# Editing a minibinder against an MBL fold metallo-hydrolase

The target is an MBL fold metallo-hydrolase from Gammaproteobacteria.

Target sequence: MEFCSLGSGSRSNALLARSHTSCVLIDCGFGPRELDRRLAQRSMHPRDIDGILVTHEHSDHVGGVAAVARRHGIPVFATVGTAKAARFDGLRVEVLLAEREVRVGDIDVLPVTVPHDAREPCQFVLSHRSRRLGVLTDLGTVTPSVRASYACCDALVLEANHDPDMLANGPYPWPLKQRVGGAYGHLSNSQAAVLLASVERSALQHVVAAHLSEQNNAPALARSALEGVLNGSAAQLHLADQESGCEWLRIA

Starting binder sequence: MRRFRRFSSEELDEIENSPDGKELAREALREKFGGRIPEDDEEIFAELAVEFVRDKRELGFDDEQISELLDDFWDELYESYERYRRRR

All structures and binding outcomes described here are computational predictions, not measurements.

## Phe4→Tyr, Leu59→Phe and Asp72→Asn

With Phe4→Tyr, Leu59→Phe and Asp72→Asn in the starting binder, computed binding goes up. Leu59, in the binder's third helix, lies against target Arg11, Ser12 and Phe30, and its backbone hydrogen-bonds to that of target Gly31. Phenylalanine preserves these contacts and also reaches target Gln242, while binder Asp55 gains a salt bridge to Arg11.

In the fourth helix, Asn72 gives up a salt bridge to target Arg87. Binder loop position 4 has no lasting contact before or after. Fuller packing by the ring may explain the gain, although no edit is tested alone. This mutant becomes the parent for further edits.

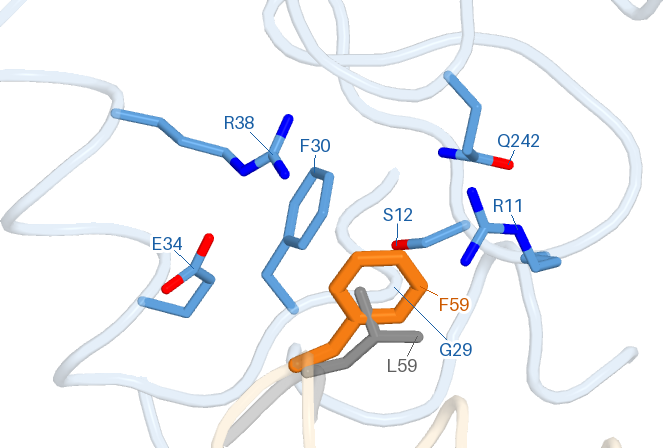
Leu59→Phe, with the old side chain gray, the new one orange, and target residues including Arg11, Phe30 and Gln242 blue. Each close-up shows one of several predicted models, with close polar atoms joined by dashes; the text counts only contacts that most of the models share.

## Phe52→Asp, Phe61→Ile and Tyr84→Phe

Together, Phe52→Asp, Phe61→Ile and Tyr84→Phe are predicted to be strongly deleterious. The mutant cannot be placed reliably on the target, so only the parent's contacts offer clues. There, binder loop residue Phe61 rests on target Gly29, Phe30, Gly31, Gly63 and Gly64. Glycines leave the backbone exposed, and a flat ring may cover it better than branched isoleucine.

The other edits could contribute, since binder Phe52 grazes target Ser59 and binder Tyr84 lies against target Pro175, Gln178 and Arg179. The parent is kept.

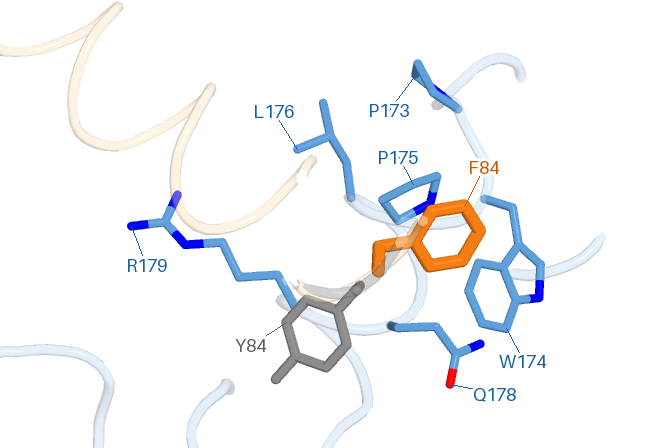
Tyr84→Phe, overlaid on the parent's pose, near target Pro175, Gln178 and Arg179.

## Glu76→Lys and Leu77→Arg

The fourth-helix edits Glu76→Lys and Leu77→Arg are predicted to diminish binding. Binder position 76 trades glancing contacts with target His58 and Arg179 for one with Glu57. Binder Leu77 brushes target Leu176 and Arg179, and its replacement puts a positive charge beside that arginine. Repulsion may outweigh the new contacts that binder Phe52 and Lys56 make with target Ser59. Neither edit is retained.

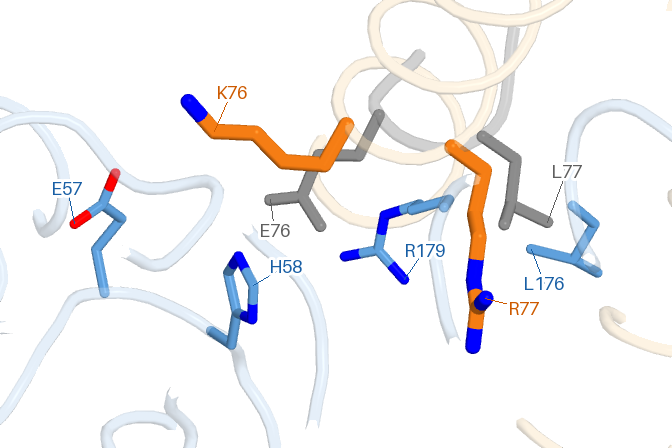
Glu76→Lys and Leu77→Arg with target Glu57, His58, Leu176 and Arg179.

## Arg2→Ala and Phe59→Gln

Combining Arg2→Ala with Phe59→Gln sends computed binding sharply down. No dependable bound arrangement emerges. In the parent, binder loop residue Arg2 sits near the like charge of target Arg87, so removing it would not obviously hurt. A likelier cause is the exchange of the binder's well-packed Phe59 ring for a flexible, polar side chain. The parent stands.

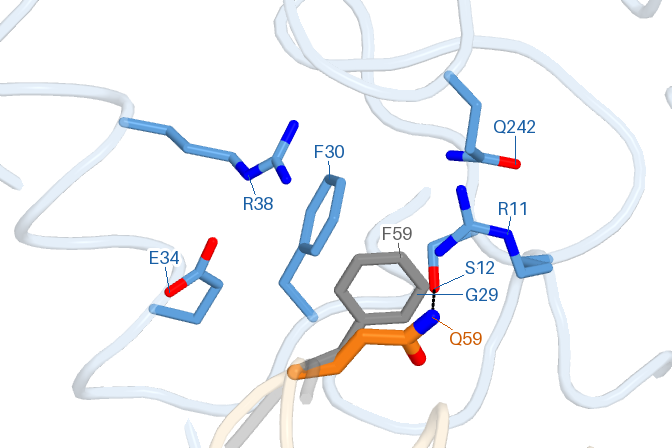
Phe59→Gln beside target Arg11, Ser12, Phe30 and Gln242.

## Phe61→Ala and Arg83→Gln

For Phe61→Ala with Arg83→Gln, the predicted effect is strongly negative. The mutant's position on the target is uncertain, but each edit removes something the parent uses. Alanine is probably too small to cover the glycine-rich patch, and neutral glutamine cannot reproduce the salt bridge from Arg83, in the binder's fourth helix, to target Asp117. Both edits are discarded.

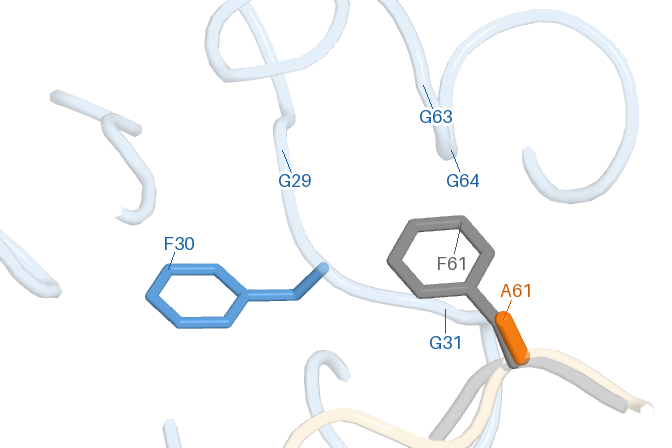
Phe61→Ala, overlaid on the parent's pose, with target Gly29, Phe30, Gly31, Gly63 and Gly64.

## Phe59→Ile and Leu69→Phe

The pair Phe59→Ile and Leu69→Phe is predicted to be harmful. Binder Ile59 keeps the backbone hydrogen bond to target Gly31 but loses the ring's packing. In the fourth helix, Phe69 settles against target Ser59 and Gly63, where leucine only skims Ser59, and binder Glu76 gains a salt bridge to target Arg179. These additions apparently cannot make up for the loss at binder position 59, and the parent is unchanged.

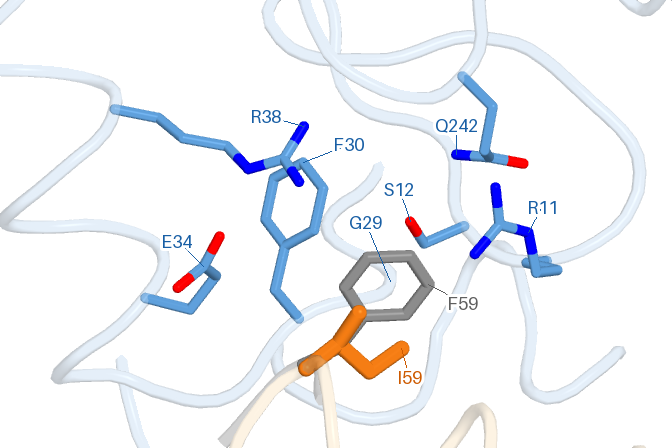
Phe59→Ile beside target Arg11, Ser12, Phe30 and Gln242.

## Glu76→Arg and Tyr81→Gln

Glu76→Arg and Tyr81→Gln are predicted to boost binding greatly. Whereas binder Glu76 hardly meets the target, Arg76 lies against target Glu57 and Ala85 and hydrogen-bonds to the Ala85 backbone. Farther along the fourth helix, position 81 exchanges packing on target Pro175 for a hydrogen bond to Arg179.

Arginine's reach and hydrogen-bonding guanidinium group may offer what the earlier lysine cannot, despite the nearby positive charges of target Arg87 and Arg119. The accompanying edits differ, however, and contacts shift elsewhere, so the credit belongs to the pair. This mutant becomes the parent.

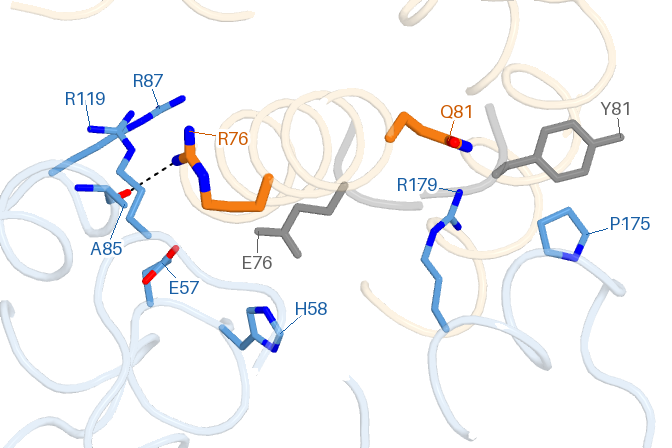
Glu76→Arg and Tyr81→Gln with target Glu57, Ala85, Pro175 and Arg179.

## Phe59→Arg and Asn72→Asp

With Phe59→Arg and Asn72→Asp, computed binding goes down steeply. The complex is too uncertain to interpret, but arginine at binder position 59 would replace a ring with a positive charge next to target Arg11. In the current parent, Asn72 also hydrogen-bonds to target Arg87 and the backbone of Ala85. Aspartate lacks asparagine's hydrogen-bond donor, which could disrupt that arrangement. Neither edit is kept.

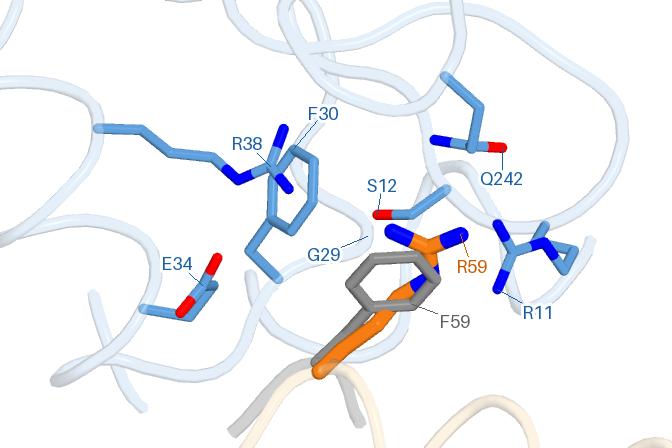
Phe59→Arg, overlaid on the parent's pose, near target Arg11, Phe30, Glu34 and Arg38.

## Glu51→Leu and Arg87→Val

The binder edits Glu51→Leu and Arg87→Val are predicted to be roughly neutral. Position 51, in the third helix, makes no persistent target contact with either side chain. The binder's own Arg87, near the end of the fourth helix, leans on target Tyr184. Valine loses that contact, which suggests that it is dispensable. With no clear gain, the parent stays.

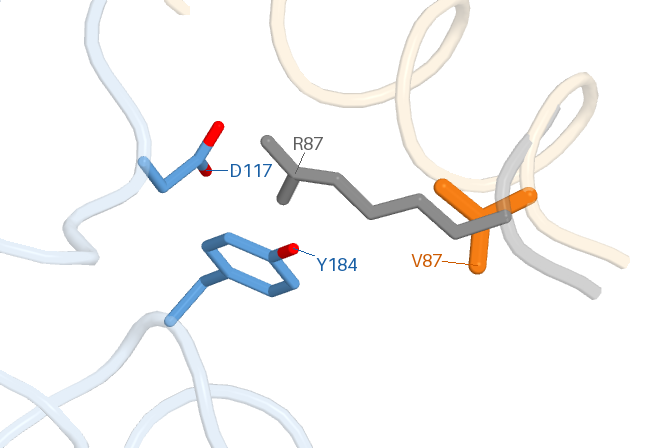
Binder Arg87→Val with target Asp117 and Tyr184.

## Phe59→Trp and Phe61→Ile

Phe59→Trp with Phe61→Ile is predicted to be very harmful. The mutant finds no convincing placement. Tryptophan remains aromatic but may be too bulky for the site beside target Arg11 and Phe30. Alternatively, losing the binder's Phe61 ring could explain the whole drop, since both earlier mutants lacking it fare similarly. The parent is retained.

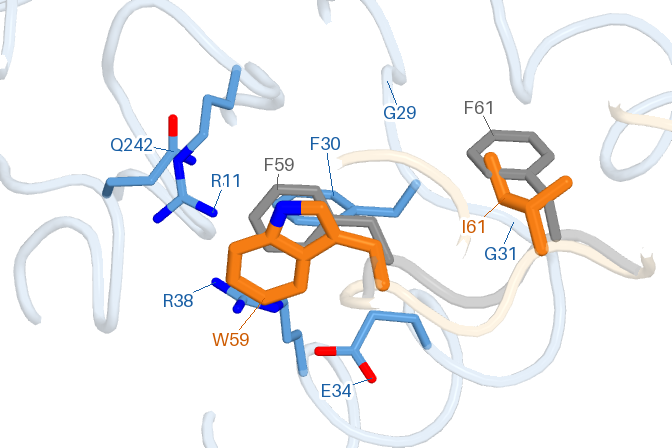
Phe59→Trp and Phe61→Ile, overlaid on the parent's pose, with target Arg11, Gly29, Phe30 and Gly31.

## Asp55→Trp and Leu69→Ser

Introducing Asp55→Trp and Leu69→Ser is predicted to diminish binding severely. No trustworthy complex results. In the parent, third-helix Asp55 forms a salt bridge with target Arg11, and binder Leu69 rests on target Gly63. Tryptophan cannot supply the negative charge, and small, polar serine would offer less packing, so either loss could matter. Both edits are dropped.

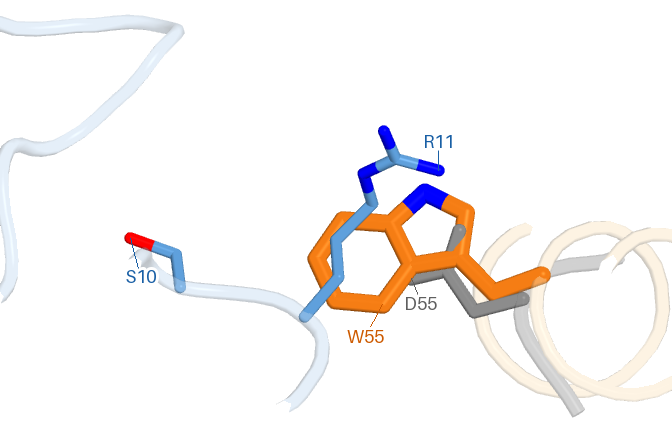
Asp55→Trp, overlaid on the parent's pose, beside target Ser10 and Arg11.

## Glu68→Arg and Leu69→Met

The predicted effect of Glu68→Arg with Leu69→Met is large and negative. How this mutant would sit on the target is unresolved. Glu68, in the binder's fourth helix, lightly touches target Arg87, so reversing its charge could cause repulsion. Flexible methionine might also fit against target Gly63 less well than leucine. These modest contacts do not fully explain so large a drop. The parent remains.

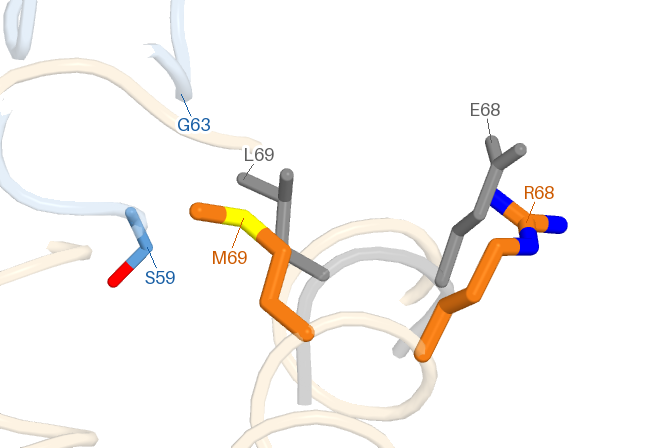
Glu68→Arg and Leu69→Met with target Ser59 and Gly63.

## Asp41→Met and Phe52→Leu

The third-helix edits Asp41→Met and Phe52→Leu are predicted to be beneficial. Binder Asp41 has no steady partner in the parent, whereas the longer, nonpolar methionine just reaches target Pro175 and Arg179. Binder Leu52 touches target Ser59 more lightly than phenylalanine does. Such faint contacts leave the gain largely unexplained. Both edits pass into the new parent.

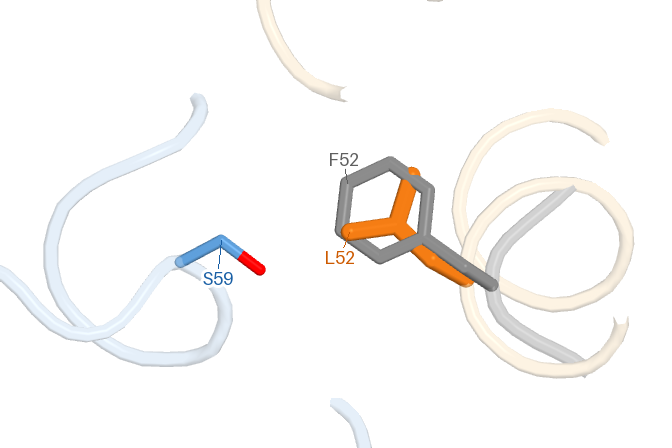
Phe52→Leu beside target Ser59.

## Glu79→Asn and Arg83→Tyr

With Glu79→Asn and Arg83→Tyr in the fourth helix, computed binding goes far down. Binder Glu79 forms a salt bridge with target Arg119, while asparagine finds no lasting partner. Binder Arg83 lies against target Asp117 and Ala118, holding Asp117 through both a salt bridge and a hydrogen bond to its backbone. Tyrosine merely grazes target Tyr184.

Hydrogen bonds from binder Lys56 to target Ser59 and from binder Asn72 to target Ala85 also disappear. The lost charge pairs probably help seat the helix. The parent is kept.

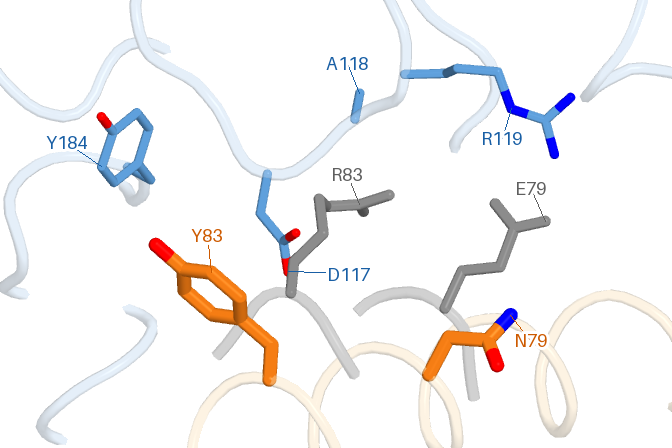
Glu79→Asn and Arg83→Tyr with target Asp117, Ala118, Arg119 and Tyr184.

## Asp55→Tyr and Ser80→Phe

Asp55→Tyr and Ser80→Phe are predicted to be highly deleterious. The mutant has no well-defined bound position. Like tryptophan before it, tyrosine removes the charge that pairs with target Arg11. Ser80, in the binder's fourth helix, hydrogen-bonds to target Asp117 in the parent; phenylalanine lacks the hydroxyl and may crowd the site. Neither edit is carried forward.

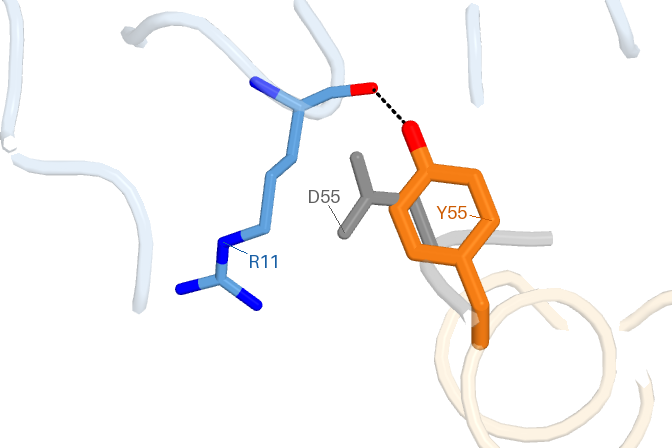
Asp55→Tyr beside target Arg11.

## Arg2→Lys, Glu68→Trp and Arg76→Tyr

Together, Arg2→Lys, Glu68→Trp and Arg76→Tyr are predicted to diminish binding greatly. Binder Lys2 meets target Arg87 much as arginine does, and Trp68 adds packing on the same residue. Binder Tyr76 touches and hydrogen-bonds to target His58 but abandons Glu57 and Ala85. The hydrogen bonds from binder Lys56 to target Ser59 and from binder Asn72 to target Ala85 are lost too. Replacing Arg76 is a plausible cause, though it is not isolated. The parent stands.

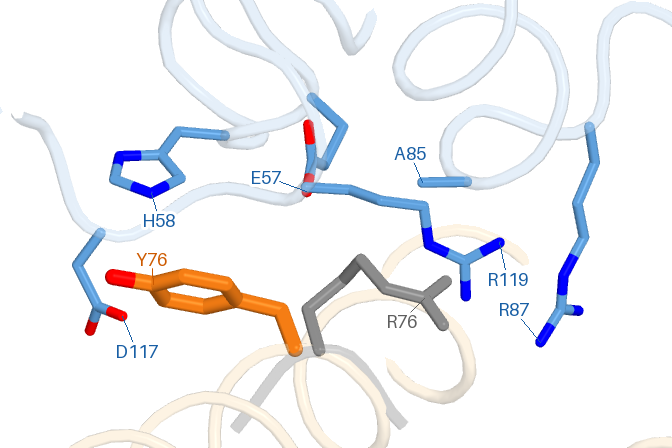
Arg76→Tyr with target Glu57, His58, Ala85 and Arg87.

## The final design and what the target favors

The best design carries Phe4→Tyr, Asp41→Met, Phe52→Leu, Leu59→Phe, Asp72→Asn, Glu76→Arg and Tyr81→Gln. Its computed binding is far above that of the starting binder, and its interface is predicted with confidence.

Final binder sequence: MRRYRRFSSEELDEIENSPDGKELAREALREKFGGRIPEDMEEIFAELAVELVRDKREFGFDDEQISELLDNFWDRLYESQERYRRRR

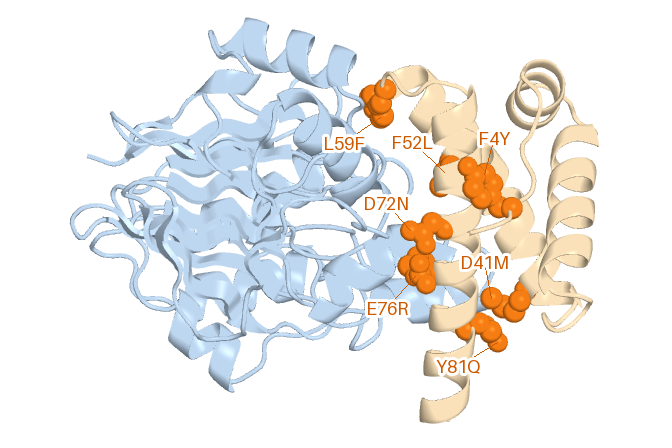
The final complex, with the target pale blue, the binder pale orange, and side chains that differ from the start as orange spheres.

Because every mutant combines edits, preferences at single positions are inferences. The predictions favor phenylalanine at binder positions 59 and 61, the first against target Arg11, Ser12, Phe30 and Gln242, and the second over the glycine-rich patch. They also favor an acidic side chain at binder position 55 to pair with target Arg11, and leucine at 69 against target Gly63.

Along the rest of the binder's fourth helix, they favor matched polar groups. Asn72 and the long Arg76 hydrogen-bond to the backbone of target Ala85, and acidic Glu79 pairs with target Arg119. Small Ser80 and basic Arg83 engage target Asp117, while Gln81 hydrogen-bonds to target Arg179.

Binder positions 51 and 87 appear tolerant of change. The predictions argue against replacing either phenylalanine, putting aromatic bulk in place of the polar contacts at binder positions 55, 76, 80 and 83, or adding positive charge at 68 or 77, next to the target's arginines.